Mutating an antibody against a homing endonuclease

The target is a LAGLIDADG homing endonuclease domain-containing protein from the Parcubacteria group: MSAKQWNLAGTKATRLLQIISNKELALFGAALYWAEGSKRDFNFSNTDPAMITVFLKILRKIFNVQNDNIKISIRIYENLNQKACLRFWSKTTGIKLGRNTSINILRGSKYGKLQYGMCRIRVKRGGMLLKEFHAINKRISELI

The starting antibody Fv has a heavy and a light variable domain: VH: EVQLVESGGGLVQPGGSLRLSCAASEFTISDYEMSWVRQAPGKGLEWVSVISTSDLTDYADSVKGRFTISRDSSKNTLYLQMNSLRAEDTAVYYCAREIPPITFDYWGQGTLVTVSS VL: DIQMTQPPSPLFASVGDRVTITCRASQSVSSWLAWYQQKPGKAPKLLIYKASSLQSGVPSRFSGSGSETEFTLTISSLQPDDFATYYCQQDYNLFDTFGQGTKVEIK

Folding the sequences together gives this model.
Amino acid sequence: MSAKQWNLAGTKATRLLQIISNKELALFGAALYWAEGSKRDFNFSNTDPAMITVFLKILRKIFNVQNDNIKISIRIYENLNQKACLRFWSKTTGIKLGRNTSINILRGSKYGKLQYGMCRIRVKRGGMLLKEFHAINKRISELI
Amino acid sequence: EVQLVESGGGLVQPGGSLRLSCAASEFTISDYEMSWVRQAPGKGLEWVSVISTSDLTDYADSVKGRFTISRDSSKNTLYLQMNSLRAEDTAVYYCAREIPPITFDYWGQGTLVTVSS
Amino acid sequence: DIQMTQPPSPLFASVGDRVTITCRASQSVSSWLAWYQQKPGKAPKLLIYKASSLQSGVPSRFSGSGSETEFTLTISSLQPDDFATYYCQQDYNLFDTFGQGTKVEIK
Repeated sequence: MSAKQWNLAGTKATRLLQIISNKELALFGAALYWAEGSKRDFNFSNTDPAMITVFLKILRKIFNVQNDNIKISIRIYENLNQKACLRFWSKTTGIKLGRNTSINILRGSKYGKLQYGMCRIRVKRGGMLLKEFHAINKRISELI
Repeated sequence: EVQLVESGGGLVQPGGSLRLSCAASEFTISDYEMSWVRQAPGKGLEWVSVISTSDLTDYADSVKGRFTISRDSSKNTLYLQMNSLRAEDTAVYYCAREIPPITFDYWGQGTLVTVSS
Repeated sequence: DIQMTQPPSPLFASVGDRVTITCRASQSVSSWLAWYQQKPGKAPKLLIYKASSLQSGVPSRFSGSGSETEFTLTISSLQPDDFATYYCQQDYNLFDTFGQGTKVEIK
């Protein structure tokens, strides 16, 4: 995409989203969960740090989830530096990852594509939050 | 050239406190992970503590709750506050910098801490 | 924690010898292994990082090899300046761990 097309897209986005409401954030969080979340328990995973950042901001701001209730784990290929990955996701999430952080090691040949692996978000007693997201997404389907 | 100079070591009684300093030159201390590594007389190297570029801190189990790592970017200086000192804390204390994928590429010359009655 | 084991010290050698120092990790550290040289009364000096990358300013007679759990530092032709203690160190996980050291002494 050319630099001119990127500038035009940015102008259109700014015009569309002058401010963002709590309802809009709730809808965006529910949509993200629909795409990337688990259906049976509250579990949201992605490799994109921007998506993780946005999703956590929505959880904290809209759903009042406290950091003490957020559990982060990571899934990384065996050749990646675990310390670097933990440092990266700690900065991204604002949650200190350390000795007790669960690390899932992947074997395989995809070494160059996932620089810091995947971040997984769980929430203590997240069953109600899961139901809220499912209900929002179901309601969207009913209305359109 | 990059230099790290430790100071603040000395003789202290068990239960006492010391604050170590590590002055850095020719680089900005907040751009690197900074660690303290110690070496007891006649023994090997033992990592003690780290402060990351985002101010996340970690400690070896043997010092956790007693030692506090910090830095002052305006003075380009790393600190180690050591409380409740024990005889087994006797060591030369080094500061060292790190930036992945390179490990501890520069070390200070060390400062001796002796904890003895 | 990942434990790093070096063979018993000292290792006796003569100038000109090819010297090989080994290091074993208790679990895989992939290639995240460094080697340091330390002389009496001096701070450690980084020789090798990421198993085989030579640090700037280190003579080319030093080389590193290995992966996962078994690693080797090699000095192709020992020089008088190389009589020292050598430490391996993993930086794979959060808690940096050093081997006990291998002292290279004159035969």

The site includes target helix residues Q82, K83, L86, R87, S90 and K91, and loop residues E78 to N81 and G94 to R99. Numbering is sequential along each chain, not an antibody scheme. Antibody residues are marked heavy or light; unmarked residues are the target's. Every structure and binding outcome here is computed, not measured. Each round is compared with the working design, the best so far.

1. Problem: What does light S30→T do in CDR-L1? Solution: Predicted binding is weaker. Threonine adds a methyl group but, like serine, only grazes E78 and N79. Elsewhere, heavy D58 loses its salt bridge to R87, a change the local contacts do not explain.

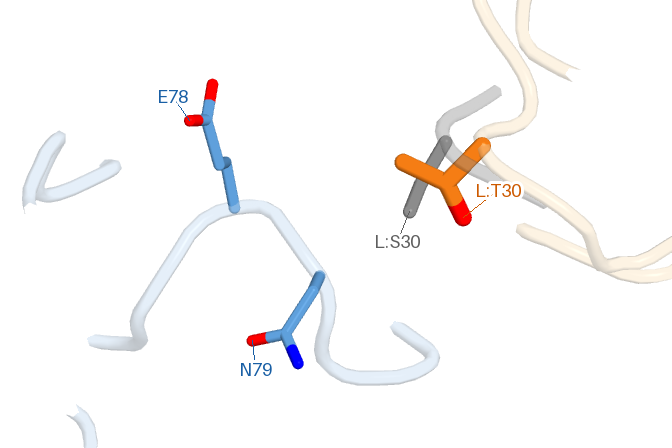
Light S30→T near E78 and N79, with the old side chain gray, the new one orange and target residues blue. Throughout, dashed lines are the polar contacts of just the one model drawn; a bond that most other predictions lack is treated as absent in the text.

2. Problem: How does light N93→Y fare in CDR-L3? Solution: It outperforms in silico and enters the working design. Asparagine only brushes Q82 and K83, whereas tyrosine rests against Q82, probably helping through its broad ring surface. Light S30 also gains a hydrogen bond to the E78 backbone.

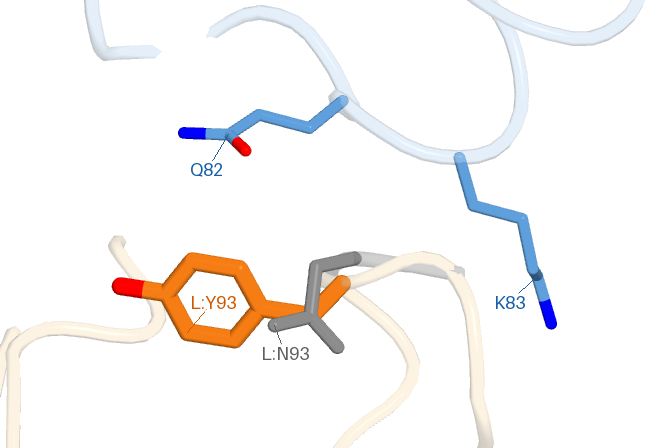
Light N93→Y with Q82 and K83.

3. Problem: What follows from heavy S52→W, light W32→H and light F95→W? Solution: The variant is far less likely to bind, by the model, and has no reliable placement. In the working design, light W32 lies against N81 and hydrogen-bonds to the N79 backbone, light F95 meets R99, and heavy S52 skims R87. Histidine may cover too little, or the new tryptophans may crowd the interface.

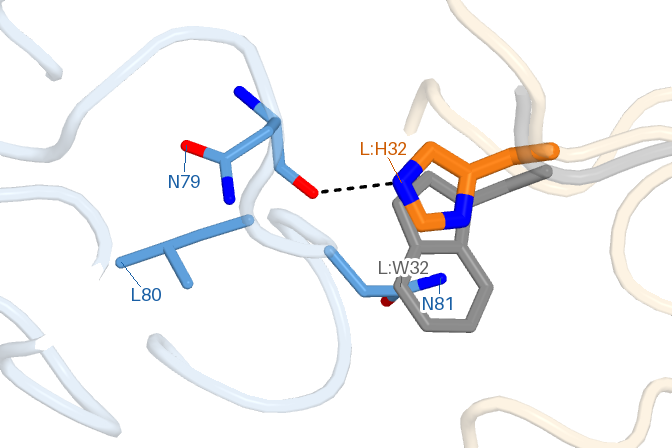
Light W32→H with N79, L80 and N81.

4. Problem: What about light Y93→N, L94→W and D96→V, all in CDR-L3? Solution: The combination is computed to be strongly unfavorable. Light W94 keeps leucine's contacts with L86 and G98 and adds L97 and R99. However, light N93 undoes the gain of round 2, and uncharged light V96 forfeits the salt bridge to K83. Heavy E98 gains a bridge to R87 while heavy D58 loses one to K96. The losses seem to outweigh the extra packing.

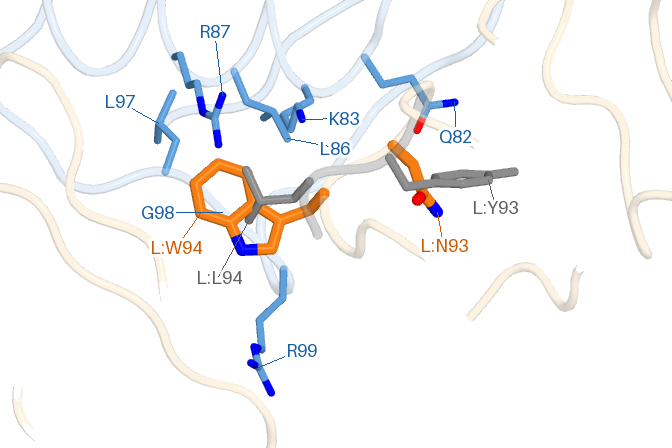
Light L94→W and Y93→N with Q82, K83, L86, R87 and L97 to R99.

5. Problem: How do heavy S54→V, heavy T57→I and light F95→L compare? Solution: They underperform in silico. Heavy V54 still meets K91 and light L95 still meets R99, but heavy I57 loses the backbone hydrogen bond to K96. Isoleucine can make backbone bonds too, so CDR-H2 may have shifted. New contacts from heavy S52, L56 and Y59 apparently do not compensate.

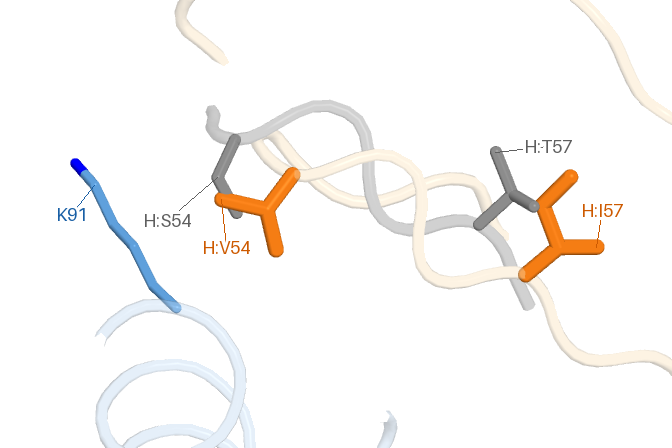
Heavy S54→V and T57→I with K91.

6. Problem: What happens with light W32→F, D91→G and Y93→D? Solution: Predicted binding is much weaker, and the pose is uncertain. Phenylalanine lacks tryptophan's hydrogen-bond donor, and aspartate removes the ring beside Q82. Glycine may loosen CDR-L3 where the light D91 backbone bonds to N81. Any of these could contribute.

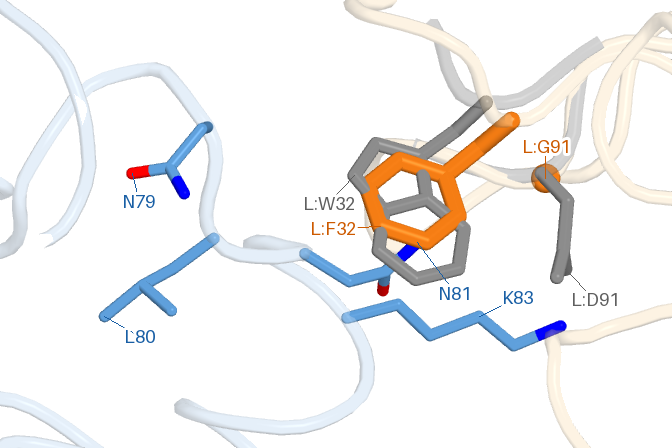
Light W32→F and D91→G with N79 to N81 and K83.

7. Problem: And light W32→L with light D91→E? Solution: This pair underperforms sharply in silico, with no dependable pose. Both original residues contact N81. Leucine offers neither a flat ring nor a side-chain donor, while glutamate extends the negative charge farther, so either could disturb the fit.

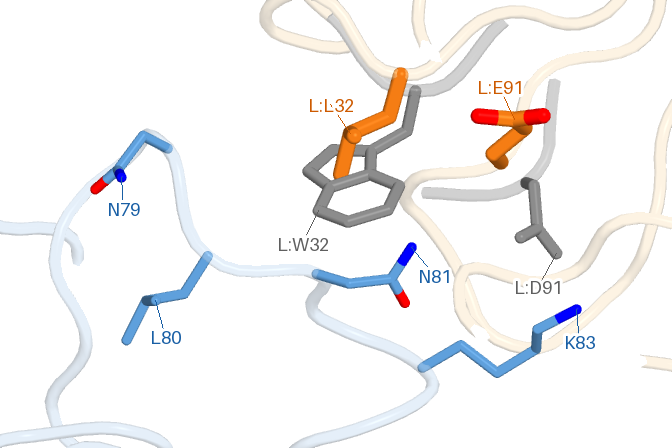
Light W32→L and D91→E, overlaid on the earlier design's pose, with N79 to N81 and K83.

8. Problem: What is the effect of heavy T57→S with light L94→T? Solution: By the model, binding is less likely. Heavy S57 preserves the backbone bond to K96, but light T94 keeps only G98 and loses L86. A shorter, more polar side chain plausibly suits this hydrophobic spot less well. Heavy D58 also trades its K96 salt bridge for one with R99.

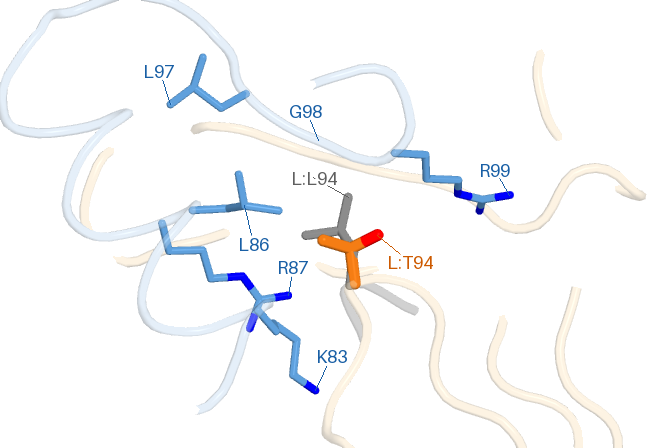
Light L94→T with K83, L86, R87 and L97 to R99.

9. Problem: How do light W32→Y and light Y92→S fare? Solution: They are computed to be highly unfavorable, and no pose can be trusted. Light Y92 lies against N81 and Q82, hydrogen-bonds to Q82 and the E78 backbone, and pairs backbones with Q82 and K83. Serine probably cannot span this surface, though the smaller ring at light 32 may share the blame.

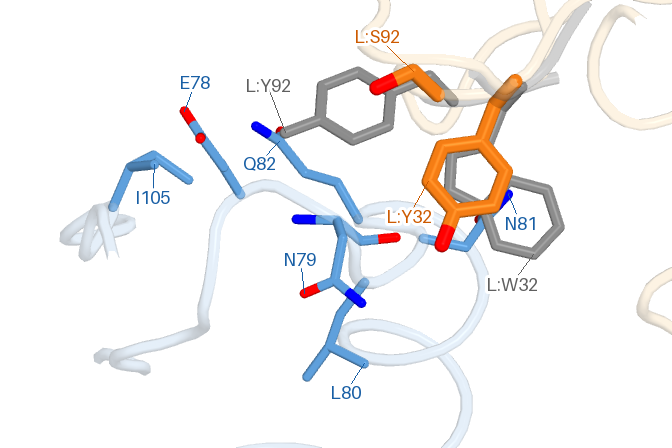
Light Y92→S and W32→Y, overlaid on the earlier design's pose, with E78 to Q82 and I105.

10. Problem: What comes of heavy E98→D, light W32→S and light L94→R? Solution: Predicted binding becomes far weaker, with no clear placement. In CDR-H3, aspartate shortens the acid that pairs with K83. Serine removes the ring against N81, and arginine brings positive charge to the L86 contact in an already basic region. Their effects cannot be separated.

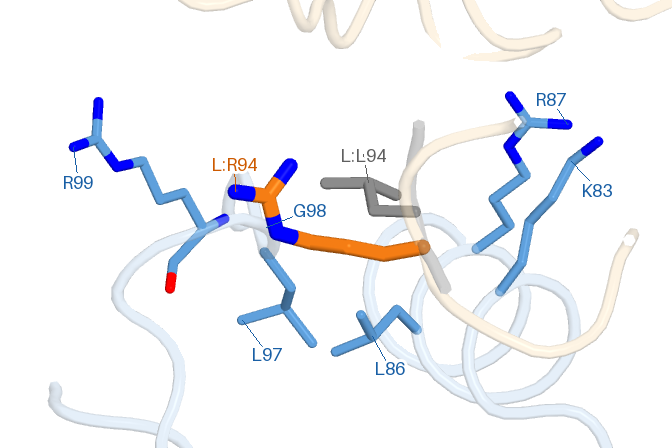
Light L94→R with K83, L86, R87 and L97 to R99.

11. Problem: What do heavy L56→F, heavy D58→N and light D91→N do? Solution: Predicted binding is stronger, and all three join the working design. In CDR-H2, phenylalanine extends leucine's S90 contact to G94, I95 and K96. Heavy N58 gives up the salt bridges to R87 and K96, while light N91 retains the backbone bond to N81. New bridges link heavy E98 to R87 and light D1 to R99. Broader packing may help, but no mutation is isolated.

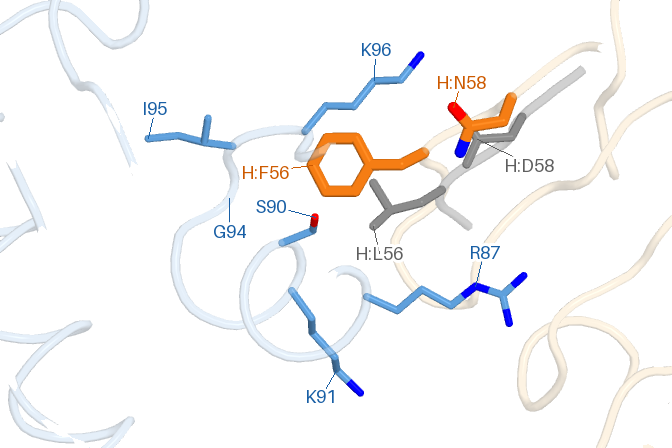
Heavy L56→F and D58→N with R87, S90, K91 and G94 to K96.

12. Problem: What about light W32→Q, Y92→F and Y93→P? Solution: The model makes binding much less likely and finds no convincing pose. Glutamine removes the ring against N81, phenylalanine lacks tyrosine's hydrogen-bonding hydroxyl, and proline may distort CDR-L3 beside Q82. Every replacement of light W32 has fared poorly in silico, though always alongside other mutations.

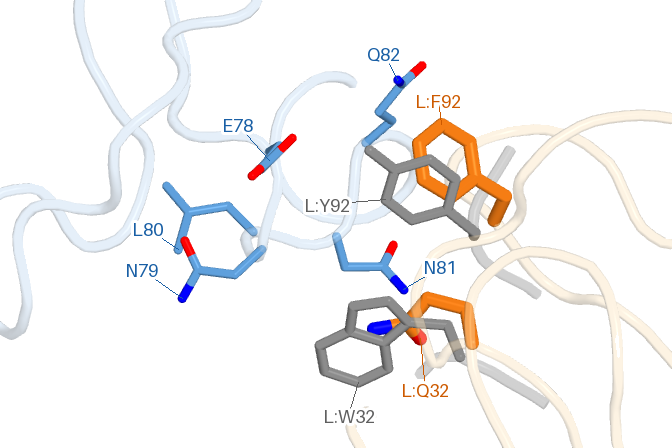
Light Y92→F and W32→Q, overlaid on the earlier design's pose, with E78 to Q82.

13. Problem: How do heavy N58→W and light S30→K compare? Solution: The pair is computed to be favorable and is carried forward. Where asparagine grazes K96, tryptophan lies against R87 and K96 and hydrogen-bonds to the L97 backbone. Aromatic rings suit long, positively charged side chains, making this the likelier contributor, since light K30 only brushes E78. The gain comes despite light W32 and Y92 losing their hydrogen bonds to the N79 and E78 backbones, respectively.

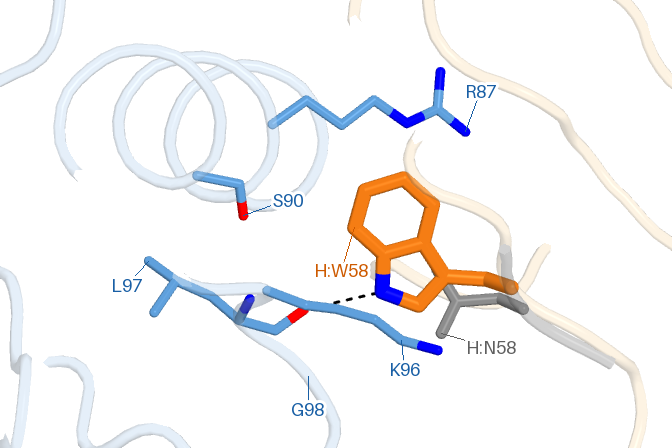
Heavy N58→W with R87, S90 and K96 to G98.

14. Problem: What changes with heavy I102→V and light S31→G? Solution: Predicted binding is about the same, so the working design stands. Valine in CDR-H3 gains contact with K83, which isoleucine lacks, without evident benefit. Neither residue at light 31 holds a steady target contact.

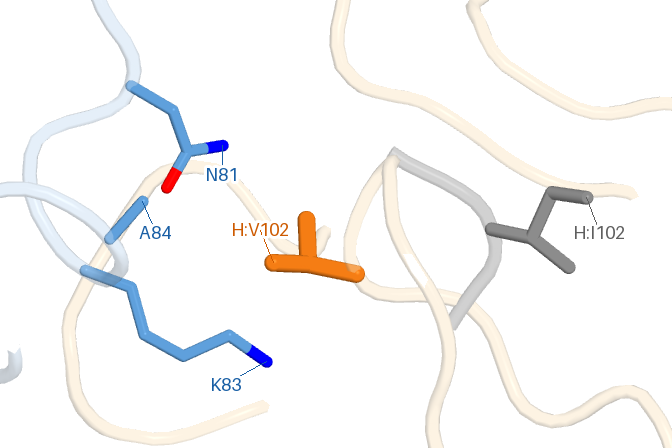
Heavy I102→V, with the old binder overlaid on the new pose, near N81, K83 and A84.

The best design comes from round 13 and far outperforms the start in silico, with a confidently predicted interface. It carries heavy L56→F and D58→W, and light S30→K, D91→N and N93→Y.

Its sequence is: VH: EVQLVESGGGLVQPGGSLRLSCAASEFTISDYEMSWVRQAPGKGLEWVSVISTSDFTWYADSVKGRFTISRDSSKNTLYLQMNSLRAEDTAVYYCAREIPPITFDYWGQGTLVTVSS VL: DIQMTQPPSPLFASVGDRVTITCRASQSVKSWLAWYQQKPGKAPKLLIYKASSLQSGVPSRFSGSGSETEFTLTISSLQPDDFATYYCQQNYYLFDTFGQGTKVEIK

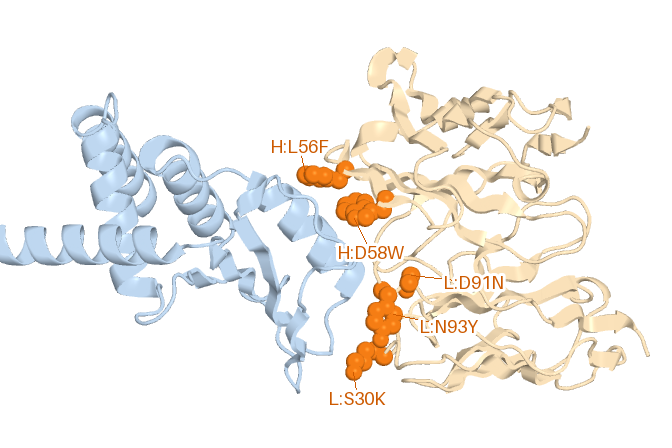
The final complex, target pale blue and binder pale orange, with side chains that differ from the start as orange spheres.

The predictions favor aromatic cover on both parts of this site. Light W32, Y92 and Y93 lie against N81 and Q82, while heavy F56 and W58 cover R87, S90 and G94 to L97. Between them, light L94 supplies a hydrophobic partner for L86, and light F95 meets R99. Acids pair with the basic residues: light D96 with K83, heavy E33 and E98 with R87, and heavy D61 and light D1 with R99. Heavy 58, however, need not be acidic. Backbone hydrogen bonds from heavy T57 and light N91 and Y92 appear worth preserving.

The predictions argue against shrinking the light-chain aromatics, putting polar or positive residues at light 94, or removing the charge at light 96, although most of this evidence comes from combined mutations.